# Design review: a nanobody against a DUF4325 domain-containing protein

The target was a DUF4325 domain-containing protein from Gammaproteobacteria. Its site comprised the N-terminal segment, neighboring strands and adjoining helices.

Target sequence: MNSHKTIPVTTEFHPRPKGRYAKDAPGCEKSSGEVFRKQCLVPALREFDSVLVDLTGYNRYGRSFLDEAFGGLISREHFTKAELDKKLTVKHDDVESFISIINERIISAEENRLKE

Starting nanobody, 125 residues: QVQLQESGGGLVQPGGSLRLSCAASGLTIRDFEMGWFRQAPGKEREFVAMISRSGRSTDYADSVKGRFTISRDNGKNTVYLQMDSLKPEDTAVYYCAAKSGVSTKYRDPDTYWSWGQGTQVTVSS

Predicted complex (target, then binder):
């Protein structure tokens, strides 16, 4: 099956994502990495063969947001790196370092998963 | 619905050339790393070539290096494999595939989420 979904983060989720957890501060119940993971990433990854997360349109993503959204796929939602390698693509047309951060957080979460 | 459609296969004599094309629909290939794999009868699917999203980075299996060239035309949503100096050992079904940009394991077919139906290349005198 060759199904595909693109998630334009700034229009489908939040124009200025920030925060790690929904309870971190007012607004984080709509903007945080936890909420993005639970509301957007996990449902898409379970339904589609391929998911492209397009971060373009906002240049101030925090490491805590990216770690909770993407590292959390492994640490919280129990995906494996092998599954994400097959299904998940991430892009930002303007800032490549966000992709590097996401890769780093996924690798770290996988290393921790394998120690268990 | 995503479709990758290979074309350009056929019968060719040793030393000959073929150019394979892989046209994509339902997918903008600019956003994906693309690869070519091949499978001979009774053998595992093996890595042939990879090209990065931008086209600036490529890699090849040792057995085809110097003879095959992968390229892409994002405007035509198409990937190509130019095959020169063909040998009988190159006989196989050739598959185009799309892969996640998160993984660096581009030689592993399990990292590719979409595949074409394949095109037969036969090198025989």
């Amino acid at each position: 099956m060759n199904s595909h979904k693109t998630i334009p983060v700034t229009t489908e989720f939040h124009p200025r994502p920030k925060g790690r957890y929904a309870k971190d501060a007012p607004g984080c119940e709509k903007s945080s990495g936890e909420v993005f993971r639970k509301q957007c990433l996990v449902p898409a990854l379970r339904e589609f063969d391929s998911v492209l997360v397009d971060l373009t349109g906002y240049n101030r993503y925090g490491r805590s947001f990216l770690d909770e959204a993407f590292g959390g796929l492994i640490s919280r939602e129990h995906f494996t790196k092998a599954e994400l390698d097959k299904k998940l693509t991430v892009k930002h047309d303007d800032v490549e370092s966000f992709i590097s951060i996401i890769n780093e957080r996924i690798i770290s979460a996988e290393e921790n998963r394998l120690k268990e | 619905q995503v479709q990758l459609q290979e074309s350009g296969g056929g019968l060719v004599q040793p030393g000959g050339s073929l150019r394979l094309s892989c046209a994509a629909s339902g997918l903008t290939i600019r956003d994906f790393e693309m690869g070519w794999f091949r499978q001979a009868p009774g053998k595992e699917r093996e890595f042939v070539a990879m090209i990065s999203r931008s086209g600036r980075s490529t890699d090849y299996a040792d057995s085809v290096k110097g003879r095959f060239t992968i390229s892409r035309d994002n405007g035509k949503n198409t990937v190509y494999l130019q095959m020169d100096s063909l040998k009988p050992e190159d006989t196989a079904v050739y598959y185009c595939a799309a892969k996640s940009g998160v993984s660096t394991k581009y030689r592993d077919p399990d990292t590719y989420w979409s595949w074409g139906q394949g095109t037969q290349v036969t090198v025989s005198s």

All structures and binding changes were computed, and none was checked by experiment. Numbering is sequential along each chain, not by an antibody scheme.

Initially, the binder's CDR1 lay against target H4, L52, T89 and K91, while CDR3 reached target H4, S50, D85, K86, L88 and T89. Binder V2 and R53 hydrogen-bonded to the backbones of target N2 and V90, respectively. Every swap was made in the binder, starting from the parent, meaning the best design so far.

Design 1. D110Y and W113V changed two CDR3 residues: the aspartate had grazed target K86, and the tryptophan had rested against target H4, S50 and K86. With both swaps, the binder was predicted to bind less avidly, so the parent stayed. No reliable pose emerged. Losing the broad indole surface was a plausible cause, though neither swap was tested alone.

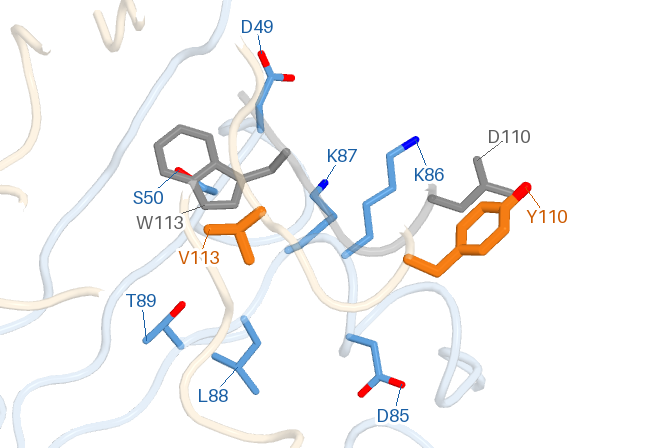
D110Y and W113V near target S50, D85 and K86, with old side chains gray, new ones orange and target residues blue. These views use one predicted model apiece and draw its polar contacts as dashes; the text counts only contacts that most of the models share.

Design 2. S114K replaced a CDR3 serine that had lightly touched target N2. The binder likely ranked below the parent in modelled binding, and the swap was dropped. Its placement was uncertain, leaving no contacts to explain the result.

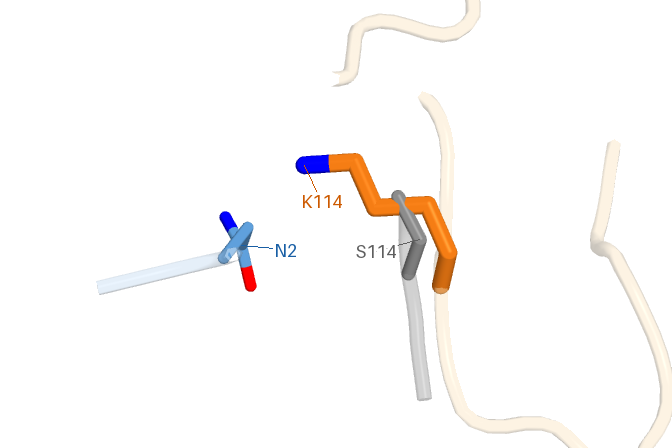
S114K beside target N2.

Design 3. S100M replaced a CDR3 serine hydrogen-bonded to the backbone of target L88. The computed binding verdict: worsened, so serine stayed. The complex could not be modelled confidently; methionine may have been too bulky so near the target backbone.

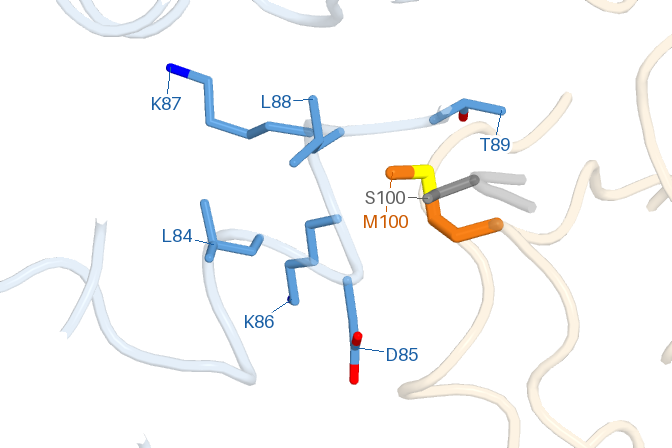
S100M near target D85, L88 and T89.

Design 4. G101N added a side chain where the CDR3 backbone had hydrogen-bonded to target T89. With it in place, predicted binding was stronger, and this became the parent. The asparagine lay against target T89 and hydrogen-bonded to the backbone of V90, suggesting that a short amide suited the strand's available polar groups.

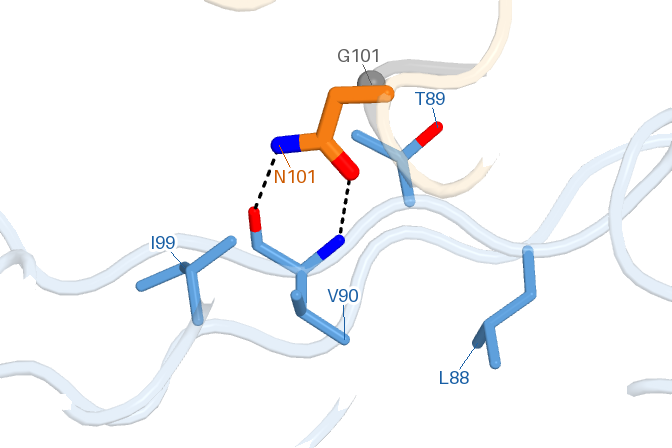
G101N among target L88, T89, V90 and I99.

Design 5. L27I changed a CDR1 residue contacting target H4, and V102F a CDR3 residue contacting target D85 and L88. Once both were made, the binder was expected to grip far more tightly, and both were carried forward. Isoleucine kept the same contact, while phenylalanine additionally reached target V90, I102 and N103. Binder R53 regained its bond to target V90 and binder D110 gained a backbone bond to target K86, although binder N101 eased off target T89. The ring probably filled a largely hydrophobic patch between strand and helix, but the pair shared the credit.

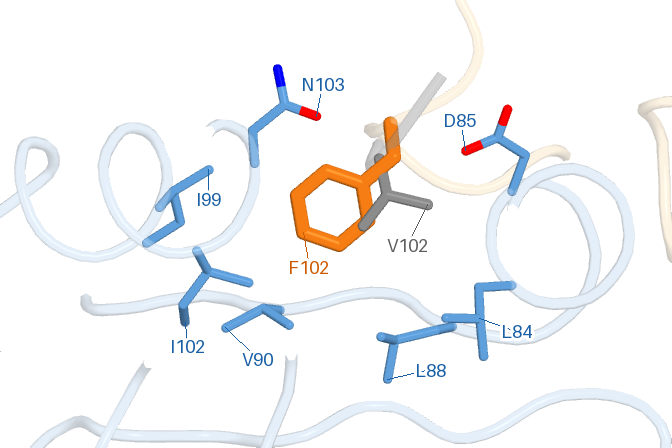
V102F among target L88, V90, I102 and N103.

Design 6. Y112P replaced a CDR3 tyrosine that had only brushed target K86. With proline, the binder was predicted to bind far less avidly, and the parent stood. No dependable pose was found. Proline restricts the backbone and lacks an amide hydrogen, so it may have distorted the loop.

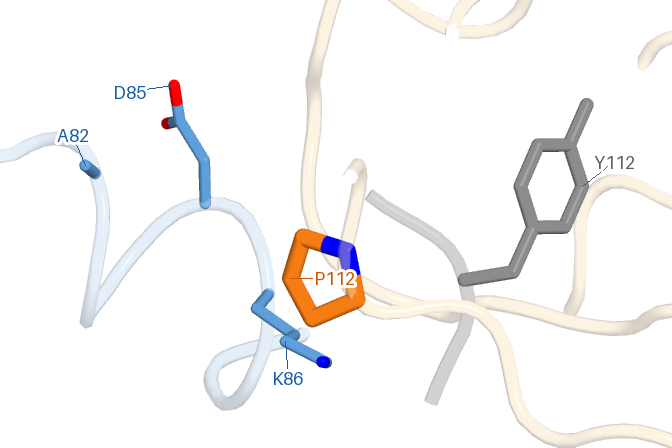
Y112P, laid onto the parent's pose, near target A82, D85 and K86.

Design 7. N101Y and F102D changed adjacent CDR3 residues. The asparagine had been skimming target L88, T89, V90 and I99; the phenylalanine had covered target D85, L88, V90, I102 and N103. The binder likely ranked far below the parent in computed binding, and neither swap was kept. Both new residues made only glancing contact, binder S100 rearranged its hydrogen bonds, and binder F32 and R53 lost contacts. A carboxylate probably suited the hydrophobic patch poorly, though tyrosine may also have contributed.

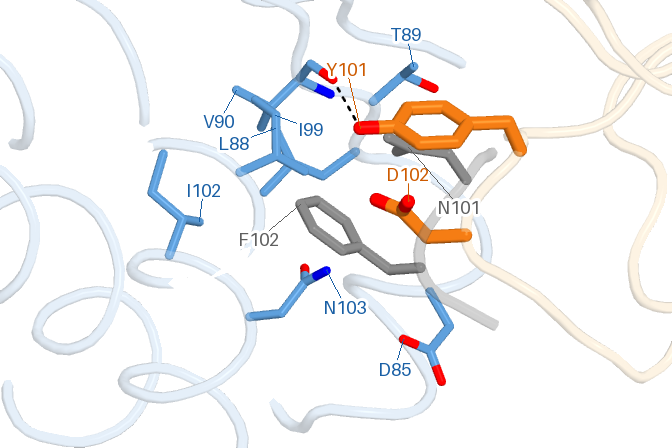
N101Y and F102D near target L88, T89, V90, I99 and N103.

Design 8. F102A alone removed that same ring from the patch around target L88, V90 and I102. The predicted binding verdict: worsened, so phenylalanine stayed. Alanine reached only target D85, while binder F32 lost target T89 and binder R53 lost target V90. This supported a need for a large hydrophobic side chain here.

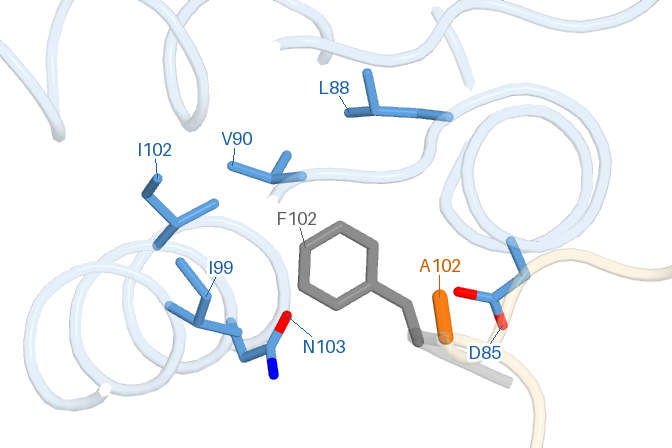
F102A facing target D85, L88, V90 and I102.

Design 9. G26S changed a CDR1 glycine just touching target H4, and S103A a CDR3 serine resting on target D85. With both in place, modelled binding was weaker, and the parent was retained. The new serine found no lasting contact, and alanine still met target D85. These small differences did not explain the loss.

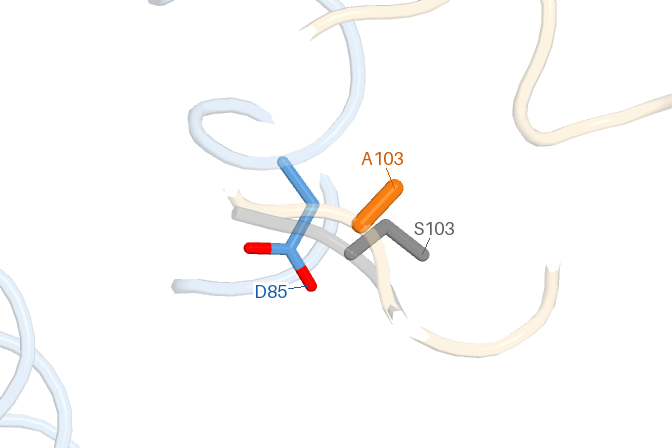
S103A beside target D85.

Design 10. D31Y replaced a CDR1 aspartate that had contacted target L52 and formed a salt bridge with target K91. Once it was made, the binder was expected to grip far more loosely, and the swap was discarded. Tyrosine touched both residues but could not pair charges, the likeliest cause. Binder R53 and D110 also lost hydrogen bonds, and binder W113 left target H4.

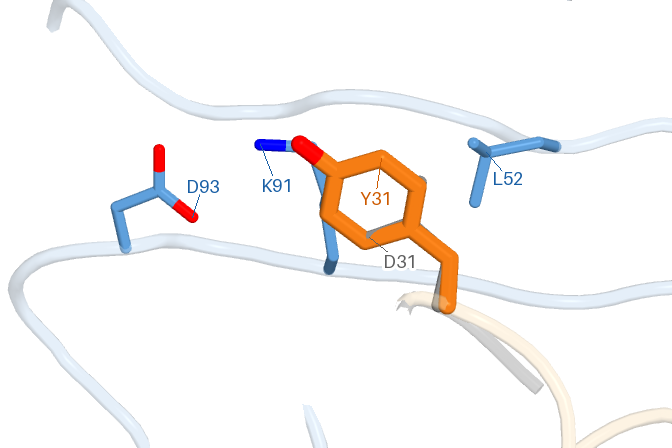
D31Y near target L52, K91 and D93.

Design 11. F32W enlarged a CDR1 ring seated against target H4 and T89. With tryptophan, the binder was predicted to bind far less avidly, so the parent remained. The indole added target L52 and binder F102 gained target T89, but binder R53 and D110 lost their hydrogen bonds. The extra bulk may have pushed neighboring contacts out of alignment.

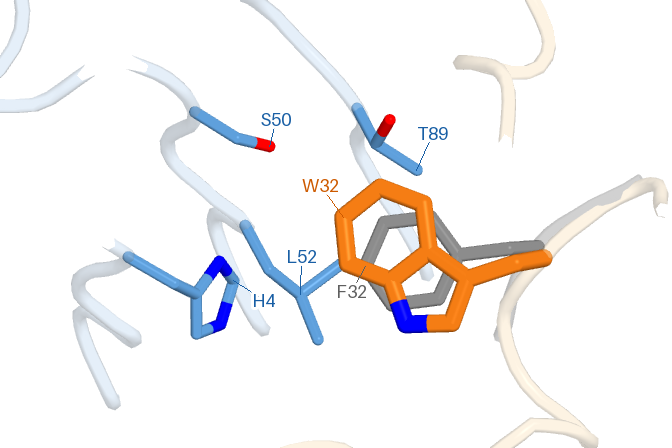
F32W among target H4, S50, L52 and T89.

Design 12. S100G removed a CDR3 side chain that by then hydrogen-bonded to the backbones of target D85 and L88 and leaned on T89. The binder likely ranked far above the parent in modelled binding, and replaced it. Glycine merely grazed those residues, and binder W113 lost target H4, so contacts did not explain the gain. Given methionine's result, minimal bulk or greater backbone freedom may have helped the loop settle.

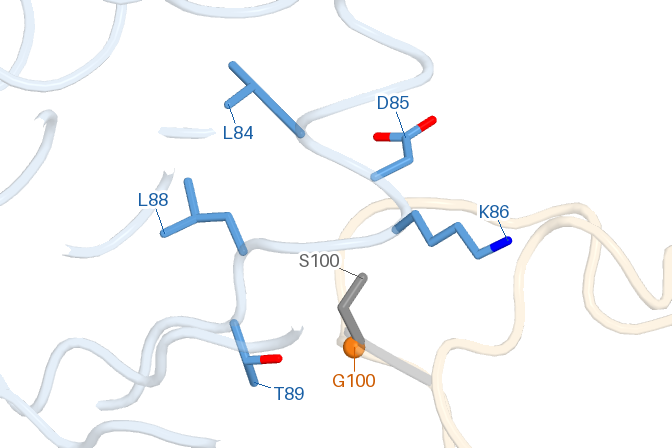
S100G near target D85, L88 and T89.

Design 13. E33R reversed the charge of a CDR1 residue without persistent target contact. The computed binding verdict: worsened, and glutamate stayed. Arginine found no partner on the target either. Binder W113 regained target H4, but binder R53 lost its bond to target V90, perhaps disturbed by the added positive charge.

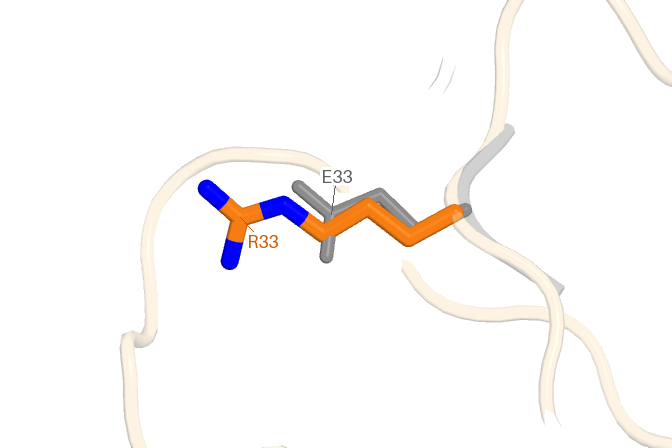
E33R, with no target residue close enough to draw.

Design 14. G26R changed the CDR1 glycine brushing target H4. W113H changed the CDR3 tryptophan that had lain against target N2, S50 and K86, with a backbone hydrogen bond to N2. With both in place, predicted binding was weaker, and both were dropped. Arginine scarcely reached target H4, and histidine kept only target S50. Hydrogen bonds to target N2 shifted from binder positions 113 and 114 to V2 and W115. The smaller ring plausibly cost packing, but its effect was not isolated.

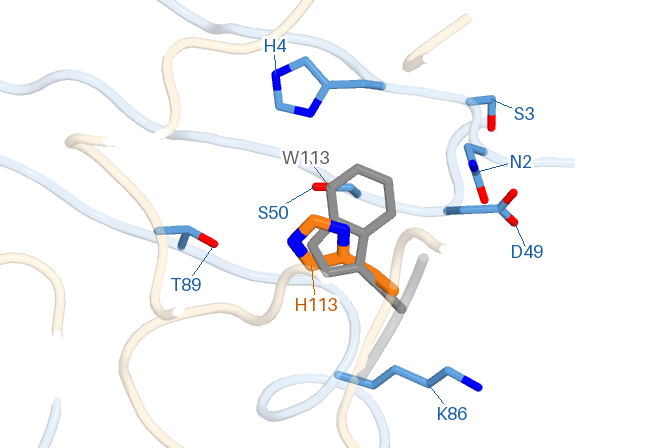
W113H near target N2, H4, S50 and K86.

Design 15. D31E lengthened the CDR1 acid paired with target K91, and R53Q replaced the CDR2 arginine bonded to the backbone of target V90. Once both were made, the binder was expected to grip more loosely, and the parent stood. Glutamate preserved the packing and salt bridge, whereas glutamine made no stable contact. That pointed toward arginine's loss without clearing the longer acid.

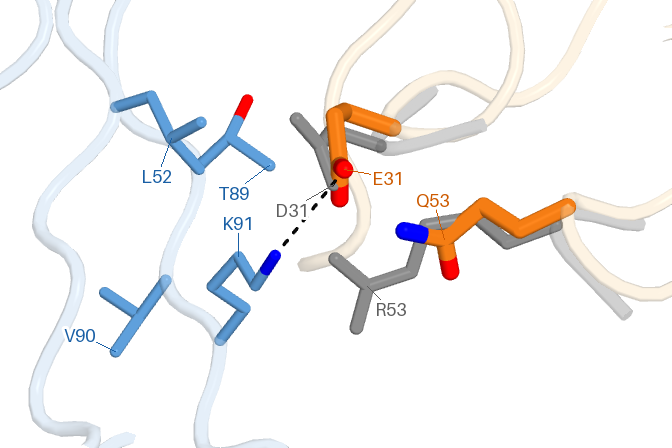
D31E and R53Q near target L52, V90 and K91.

Design 16. S103N replaced the CDR3 serine lying against target D85. With asparagine, the binder was predicted to bind less avidly, so serine was kept. The new residue retained that contact and added a hydrogen bond to target D85, leaving the decline unexplained.

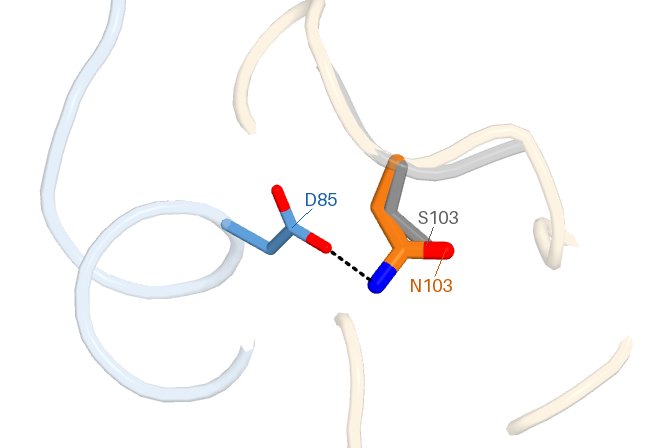
S103N beside target D85.

Design 12 was the best overall. It carried L27I, S100G, G101N and V102F, had a confidently modelled interface, and ranked far above the start in predicted binding.

Final sequence: QVQLQESGGGLVQPGGSLRLSCAASGITIRDFEMGWFRQAPGKEREFVAMISRSGRSTDYADSVKGRFTISRDNGKNTVYLQMDSLKPEDTAVYYCAAKGNFSTKYRDPDTYWSWGQGTQVTVSS

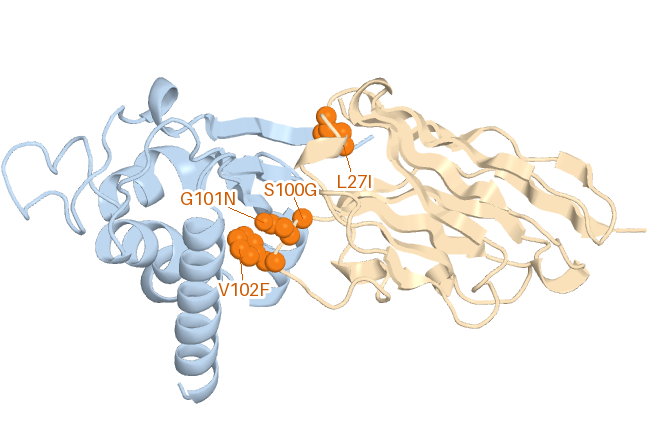
The final complex, with the target pale blue, the binder pale orange and side chains that differ from the start as orange spheres.

Against this target, the predictions favored a CDR3 with glycine at 100, asparagine at 101 to bond to the backbone of target V90, and a large hydrophobic ring at 102 against target L88, V90, I99 and I102. They also favored keeping binder D31 as the acid opposite target K91, binder F32 against target H4 and T89, and serine at binder 103 and 114. Support for the long hydrogen-bond donor at binder R53 and the broad aromatic at binder W113 came only from paired swaps, as did that for binder I27.

In the binder, the predictions disfavored trading the acid at 31 for tyrosine, enlarging 32 or 100, shrinking 102, proline at 112, and positive residues at 33 or 114. Added contacts alone were a poor guide to predicted binding.